# Tuning a nanobody against a KilA-N domain protein

The surface this nanobody covered in its starting model had two parts. One was an extended strand near the target's N-terminus, offering backbone hydrogen bonds and hydrophobic side chains. The other was a neighboring helical patch, where aromatic and aliphatic residues lay beside acidic ones. The target was a KilA-N domain-containing protein from Halodesulfovibrio sp. Every structure and binding effect described here was computed, not measured.

Target sequence: MKRQVELTFNGITALIESDDEGFFNLKDIWKSFKLPDSKRPQNWRDEMRRVLENDAKLRHYGKGRNSKLLADEDAVYAYAGWVQPEFAF

Starting nanobody: QVQLVESGGGLVQAGGSLRLSCGASGTTIPLNSMGWYRQASGKQRELVASILGPAITVYADSVKGRFTISRDNAKNTVYLQMNSLKPEDTAVYYCKALLFGPDYVVTYWGQGTQVTVSS

Co-folded model of the target and the binder:
């Protein structure tokens, strides 16, 4: 079932739509919050990213520039914490 | 062992307000995310509102402008102020929390609290 949620991050509010399984494309979040190039989802390579993929909270499809990182709500929060580490605690 | 305990549910007339609270016990470590989900009879559990750290909030479109989530990090407690309640808000409301470790993630759920909105 697709869901729409309103996200407020770093003072910016955006409406983000999930896919039919409730997963959000992290590129949509990156674009909507105007995050810097260094914080593109493809640059997220830490151990938490691996843990989330192993737990099926984060799914990677495709290769290169056409790749997608799809995240459930939990993985969205983890991505946000990677983007701005002061929000992790 | 971490436990989430919800309170503040009950019966209220349409147009009324309720304030839900959810406290975490069994840990002194700040939980990374806390939030609220709800499940109406015969429906799937859905996100209502969630907060990560001090600044990131999420609201379902159906509750924005009426519900406000807030958090007291010192107490590991999350609140949901529900205003302008509608019969469609009738559901069991569940507290959810996440704890991120260095190489793991743990999800905690409360047992739920009933909110009933009569017309």
């Amino acid at each position: 079932m697709k869901r729409q949620v309103e996200l407020t991050f770093n003072g910016i509010t955006a409406l983000i739509e999930s896919d039919d399984e409730g997963f959000f494309n992290l590129k949509d979040i990156w674009k909507s919050f105007k995050l810097p190039d260094s914080k593109r989802p493809q640059n997220w390579r830490d151990e938490m990213r691996r843990v989330l993929e192993n737990d099926a909270k984060l799914r990677h499809y495709g290769k290169g520039r056409n790749s997608k990182l799809l995240a459930d709500e939990d993985a969205v929060y983890a991505y946000a914490g990677w983007v701005q580490p002061e929000f992790a605690f | 062992q971490v436990q989430l305990v919800e309170s503040g549910g009950g019966l209220v007339q349409a147009g009324g307000s309720l304030r839900l609270s959810c406290g975490a016990s069994g840990t002194t470590i700040p939980l990374n995310s806390m939030g609220w989900y709800r499940q109406a009879s015969g429906k799937q559990r859905e996100l209502v509102a969630s907060i990560l750290g001090p600044a990131i909030t999420v609201y379902a479109d159906s509750v924005k402008g009426r519900f406000t989530i807030s958090r007291d990090n010192a107490k590991n407690t999350v609140y949901l102020q529900m205003n302008s309640l509608k019969p469609e808000d009738t559901a069991v409301y569940y507290c959810k929390a996440l704890l991120f470790g260095p190489d793991y993630v743990v999800t905690y759920w409360g047992q739920g609290t009933q909110v009933t909105v009569s017309s």

Residues are numbered sequentially along each chain, without an antibody numbering scheme. Each mutant carried one edit and was compared with the baseline, the best design up to that point.

## Mutant 1: I56M

If I had to sum up the predicted effect of I56M in a word, it'd be "better." In CDR2, Ile56 had rested against the target's Phe9. Methionine kept that contact and also reached Leu7, Tyr77 and Ala80, although the binder's Pro54 left the target's Phe87. The longer, flexible chain probably suited the hydrophobic space between strand and helix. I56M joined the baseline.

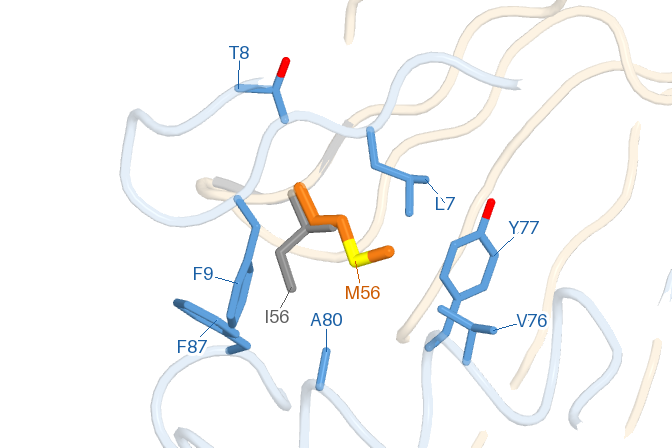
I56M, with the old side chain in gray, the new one in orange, and target residues including Leu7, Phe9, Tyr77 and Ala80 in blue. Here and below, any dashes link polar atoms that lie close in one sampled model; a bond that most other predictions lack is treated as absent in the text.

## Mutant 2: P102Y

It seemed that P102Y, when placed in the baseline, was inconsequential for predicted binding. Pro102 in CDR3 had only grazed the target's Glu47 and Met48. Tyrosine settled against Glu47, but a ring beside a charged side chain at the rim apparently added little. The edit was not kept.

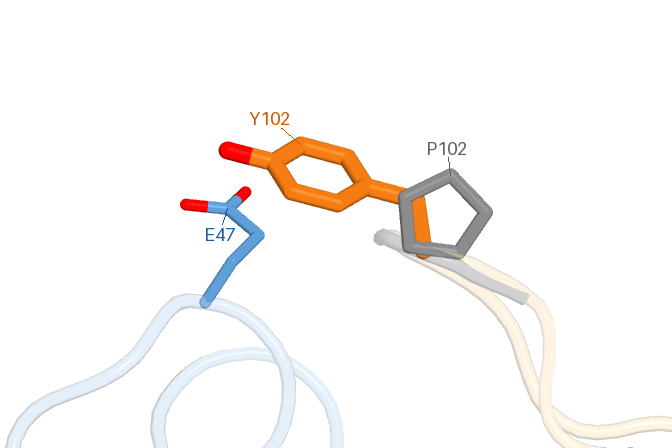
P102Y beside the target's Glu47.

## Mutant 3: S50Y

The prediction for S50Y suggested far poorer binding to the target. Ser50 in CDR2 had lain against the target's Tyr77 and hydrogen-bonded to it. With tyrosine there, the complex could not be modelled reliably. A large ring may not have fitted where serine did, and the baseline stood.

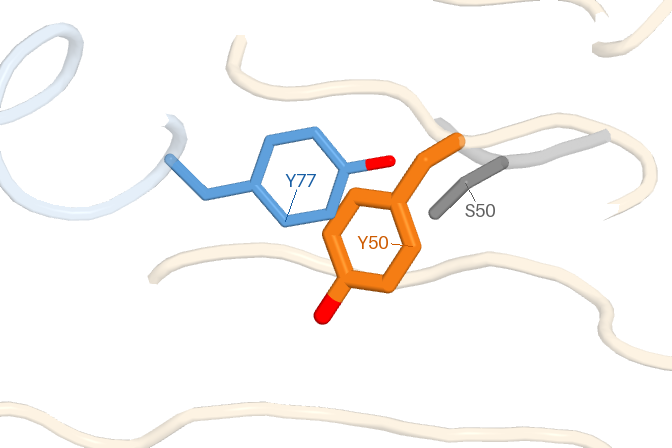
S50Y with the target's Tyr77.

## Mutant 4: A55P

In a word, the computed verdict on A55P was "worse." Both alanine and proline at this CDR2 position touched the target's Phe87, so the contacts did not explain the decline. A second proline directly after the binder's Pro54 may have constrained the loop awkwardly. Ala55 stayed.

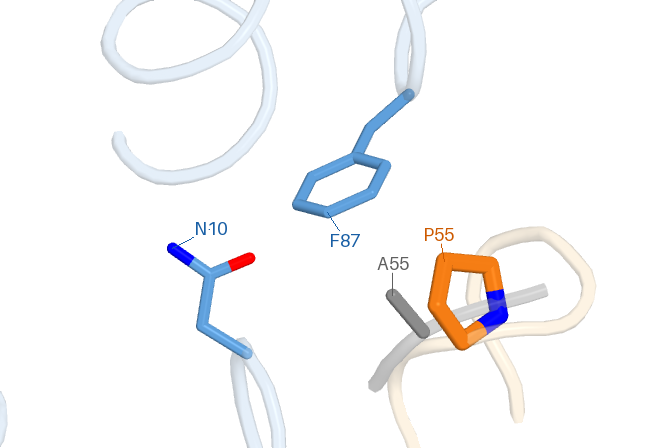
A55P near the target's Asn10 and Phe87.

## Mutant 5: S50R

Placed in the baseline, S50R appeared highly unfavorable to predicted binding. Arginine might have paired with the target's nearby Glu73 or Asp74, but serine's hydrogen bond to Tyr77 gave way to a complex with no dependable placement. Two chemically different large residues had now failed here, which pointed to limited room. Serine was retained.

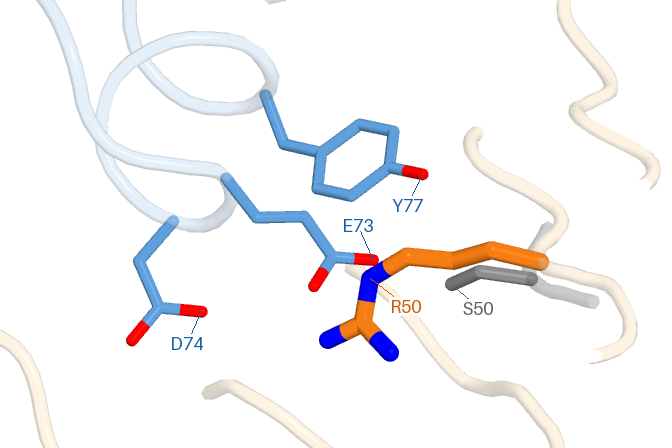
S50R with the target's Glu73, Asp74 and Tyr77.

## Mutant 6: L52Y

Modelling L52Y suggested poorer binding to the target. Leu52 in CDR2 had leaned on the target's Tyr77, and tyrosine extended this to Ala80, Gly81 and Phe87. Elsewhere, however, the binder's Ser50 stopped nestling against Tyr77, Ala55 left Phe87, and Asp103 left Glu47. The ring seemed to gain its contacts at the expense of the wider fit, and it was discarded.

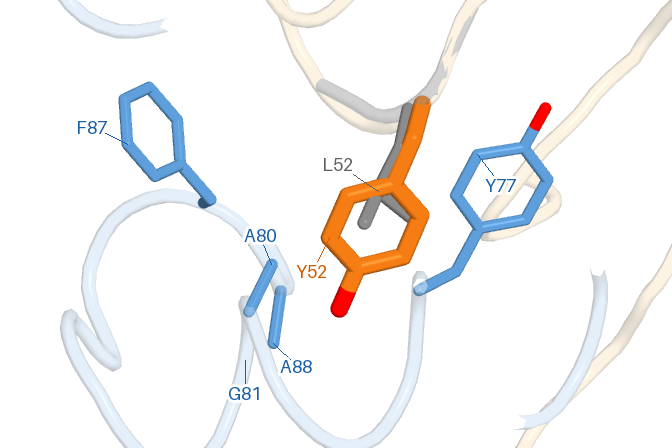
L52Y among the target's Tyr77, Ala80, Gly81 and Phe87.

## Mutant 7: F100W

Put into one word, the forecast for F100W was "worse." Tryptophan at this CDR3 position met the same target residues as phenylalanine: Met48, Tyr77 and Ala78. The binder's Pro102 even gained a backbone hydrogen bond with Met48. The contacts offered no explanation, though the larger rigid ring may have crowded the site. The baseline was unchanged.

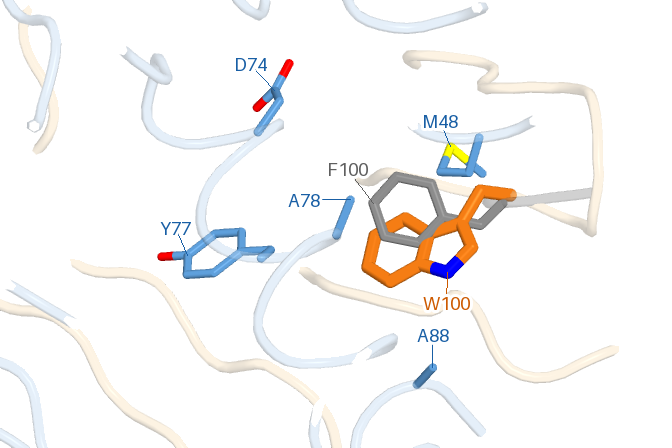
F100W against the target's Met48, Tyr77 and Ala78.

## Mutant 8: F100M

It seemed that F100M was strongly favorable to predicted binding. Methionine also touched the target's Met48, Tyr77 and Ala78, but the surrounding interface rearranged. The binder's Asn32 took over the hydrogen bond and close contact with Tyr77 as Ser33 and Ser50 let go, and framework Glu46 formed a salt bridge with the target's Arg3.

Given the tryptophan result, a slimmer, more flexible side chain plausibly let the whole nanobody sit better. The baseline became I56M+F100M.

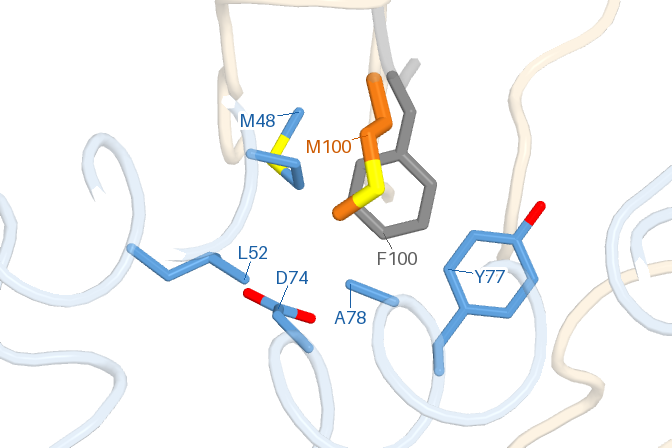
F100M with the target's Met48, Tyr77 and Ala78.

## Mutant 9: D103K

The calculation for D103K pointed to much poorer binding. Asp103 in CDR3 had skimmed the target's Glu47, Met48 and Val51. Lysine lay against Glu47 without forming a salt bridge. Meanwhile, the binder's Tyr37 and Ser50 lost contacts with the target's Glu73, and the binder's Lys96 came close to the like-charged Lys57 of the target. The charge reversal may have shifted the pose, and it was dropped.

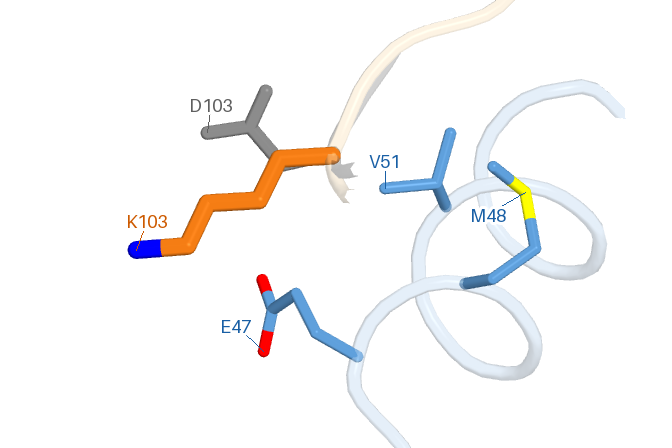
D103K near the target's Glu47, Met48 and Val51.

## Mutant 10: L52Y

My one-word summary of the prediction for L52Y, now on the I56M+F100M baseline, would be "worse." Leucine had touched the target's Glu73 and Tyr77. Tyrosine gave up Glu73, contacted Tyr77, Ala80 and Phe87, and hydrogen-bonded to the backbones of Tyr77 and Phe87. The binder's Ser33 and Ser50 returned to Tyr77 in place of Asn32, apparently undoing part of the arrangement that came with F100M. Leu52 stayed.

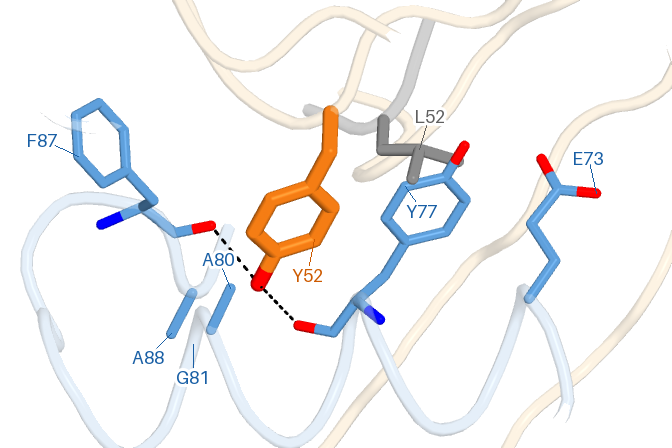
L52Y with the target's Glu73, Tyr77, Ala80 and Phe87.

## Mutant 11: L52I

In the baseline, L52I looked very unfavorable to modelled binding. Isoleucine kept the target's Tyr77 but lost Glu73. In the framework, Tyr37 also left Glu73, and Asp61 lost its backbone pairing with the target's Gln4. Isoleucine matches leucine in size but branches closer to the backbone. Together with the tyrosine mutants, this implied that leucine's particular shape mattered, and it was retained.

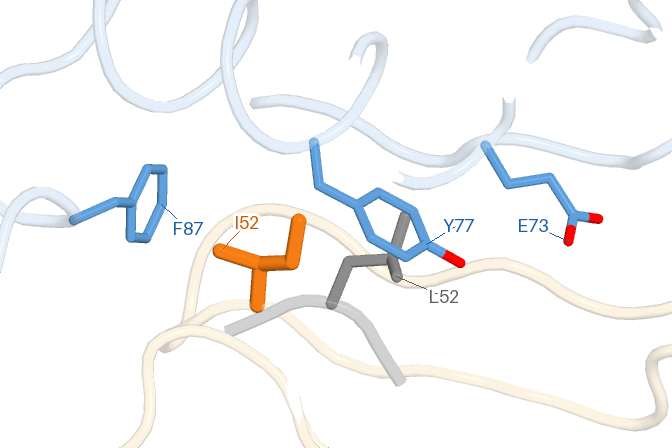
L52I near the target's Glu73, Tyr77 and Phe87.

## Mutant 12: G101S

Evaluating G101S suggested essentially unchanged predicted binding. Glycine and serine at this CDR3 position both made only glancing contact with the target's Met48. The binder's Pro102 gained a backbone hydrogen bond to Met48, without evident benefit. The position seemed peripheral, and the edit was left out.

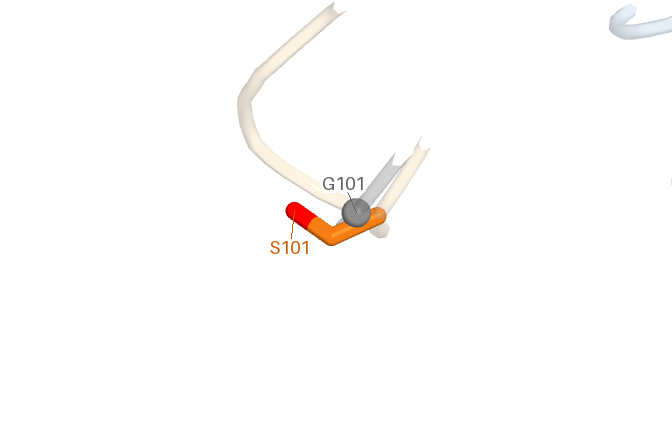
G101S, with no target residue near enough to be drawn.

## Mutant 13: Y59M

If I had to give the computed effect of Y59M one word, it'd be "neutral." Tyr59 in CDR2 had formed a backbone-to-backbone hydrogen bond with the target's Glu6, and methionine did the same. Because the main chain made this bond, the side chain probably mattered little. Tyrosine remained.

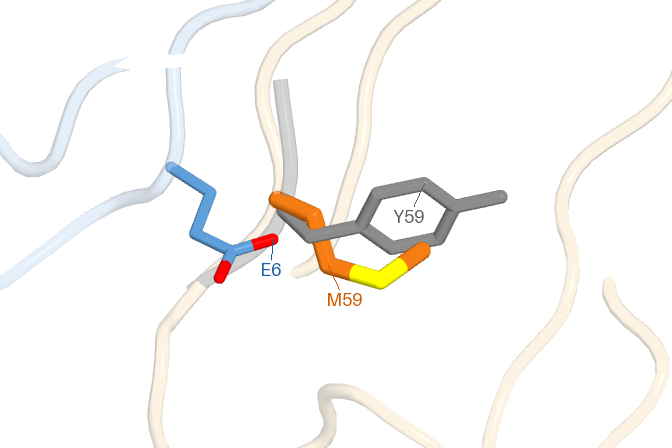
Y59M opposite the target's Glu6.

## Mutant 14: G53Y

It seemed that G53Y was severely unfavorable to predicted binding. Gly53 in CDR2 had sat just within reach of the target's Tyr77, Phe87 and Ala88. Despite its bulk, tyrosine merely brushed Phe87. The binder's Asn32 lost its hold on Tyr77, and Leu52 left Glu73. The loop may have needed glycine's small size or backbone freedom, so the baseline stood.

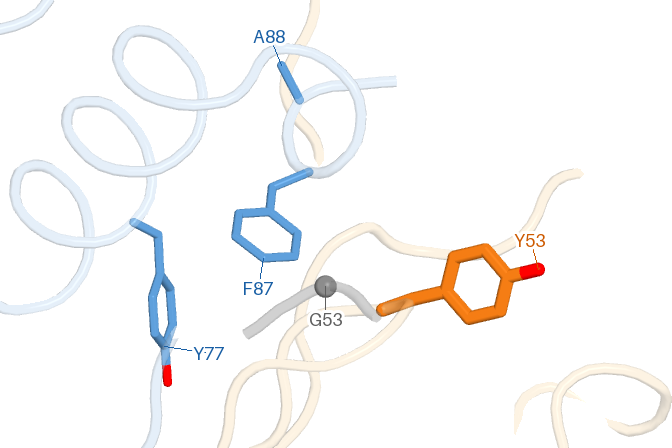
G53Y near the target's Tyr77, Phe87 and Ala88.

## Mutant 15: V58L

The model of V58L suggested better binding to the target. In the baseline, Val58 in CDR2 had touched only the target's Val5. Leucine also reached Leu7 and Glu73, and framework Leu47 closed onto Val5, although Pro54 left the target's Ala88. The extra carbon likely filled more of the space between strand and helix. The baseline became I56M+V58L+F100M.

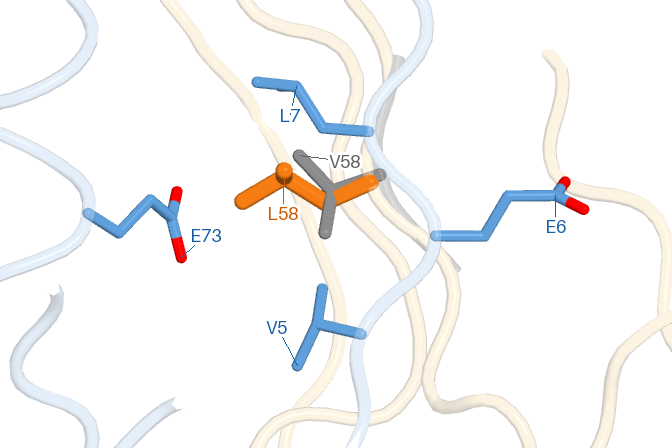
V58L with the target's Val5, Leu7 and Glu73.

## Mutant 16: N32Y

Summing up the prediction for N32Y took two words: "far worse." Asn32 in CDR1 had rested on the target's Tyr77 and hydrogen-bonded to it. Tyrosine bonded to that residue's backbone instead and spread onto Ala88 and Phe89. The binder's Ser33 and Ser50 moved onto Tyr77, while Met100 lost it and Leu52 lost Glu73. Extra bulk appeared to disturb the central fit, and the edit was rejected.

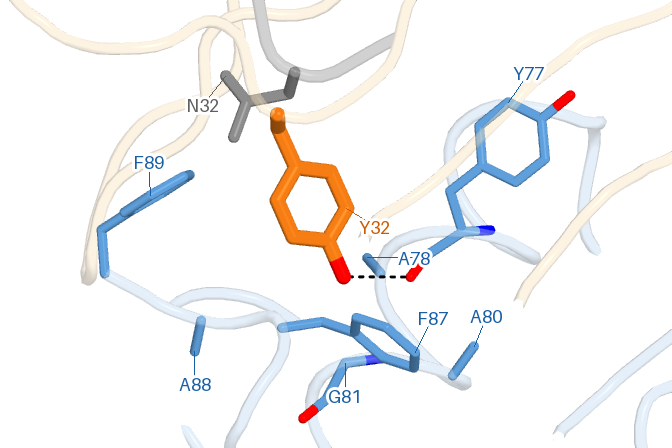
N32Y among the target's Tyr77, Ala88 and Phe89.

## Mutant 17: L98N

Added to the baseline, L98N appeared unfavorable to computed binding. Leu98 in CDR3 had covered the target's Asp74 and Tyr77. Asparagine traded this for a hydrogen bond to Asp74, while the binder's Met100 shifted from Met48 toward Asp74 and Asn32 lost its bond to Tyr77. Polar groups pay a price for shedding water, which the new bond may not have repaid. Leucine stayed.

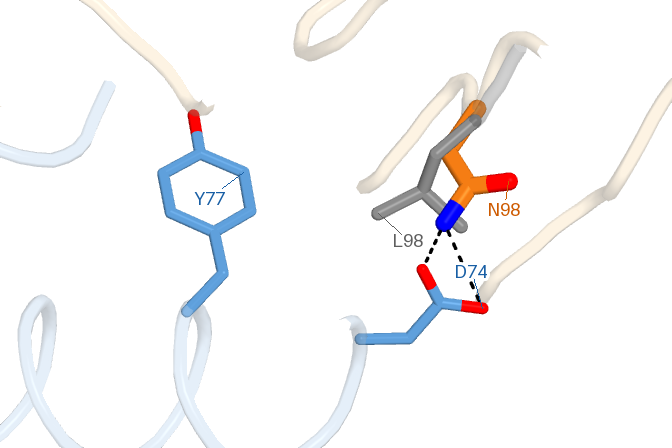
L98N with the target's Asp74 and Tyr77.

## Mutant 18: L98V

The prediction for L98V suggested about the same binding to the target. Valine lost leucine's contact with the target's Tyr77 and scarcely reached Asp74, which the binder's Met100 now touched. Asn32 again lost its bond to Tyr77, so that loss alone could not explain the asparagine result. Nonpolar character seemed to matter more here than length. The baseline was unchanged.

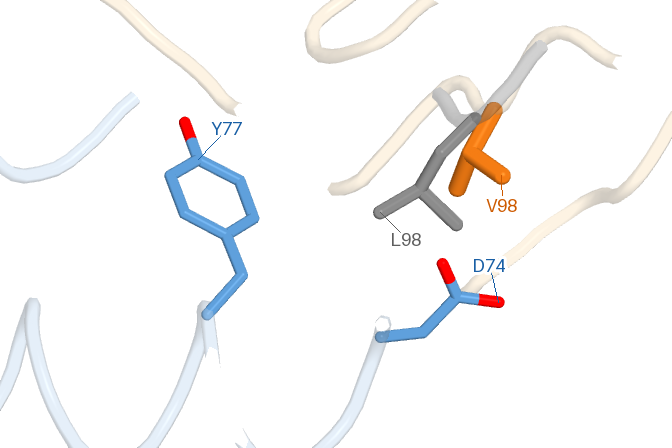
L98V beside the target's Asp74 and Tyr77.

## The resulting design

The best design was I56M+V58L+F100M. It was predicted to bind far better than the starting nanobody, and its interface was modelled with confidence.

Final nanobody: QVQLVESGGGLVQAGGSLRLSCGASGTTIPLNSMGWYRQASGKQRELVASILGPAMTLYADSVKGRFTISRDNAKNTVYLQMNSLKPEDTAVYYCKALLMGPDYVVTYWGQGTQVTVSS

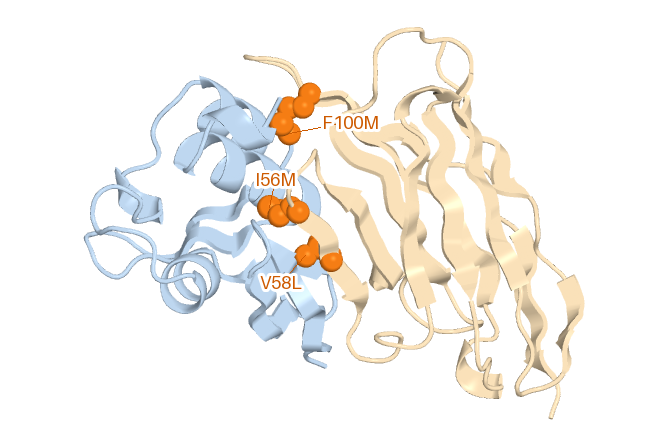
The whole final complex, with the target in pale blue, the binder in pale orange, and the side chains that differ from the start as orange spheres.

## What this target wants from a binder

The predictions favored a binder that paired with the target's N-terminal strand and filled the hydrophobic space beside it. In the final model, the binder's Ala55, Thr57, Tyr59 and Asp61 made backbone hydrogen bonds with the target's Asn10, Thr8, Glu6 and Gln4, respectively. Between them, longer aliphatic side chains did better than beta-branched ones: Met56 reached the target's Leu7, Phe9, Val76 and Ala80, and Leu58 reached Val5, Leu7 and Glu73.

On the helical patch, the predictions favored a close fit around the target's Tyr77. That meant flexible methionine at binder position 100, leucine at 52, a nonpolar residue at 98, and compact residues such as Asn32, Ser50 and Gly53. Salt bridges ran from the binder's Lys96 to Glu73 and Asp74, from Glu46 to Arg3, and from Lys64 to Glu6, though those binder residues were never varied. The edits tried at 59, 101 and 102 made little predicted difference.

The predictions argued against large aromatics at binder positions 32, 50, 52, 53 and 100, arginine at 50, isoleucine at 52, proline at 55, asparagine at 98 and lysine at 103. A side chain's added contacts were no guarantee of better predicted binding, because they often came with losses elsewhere in the interface.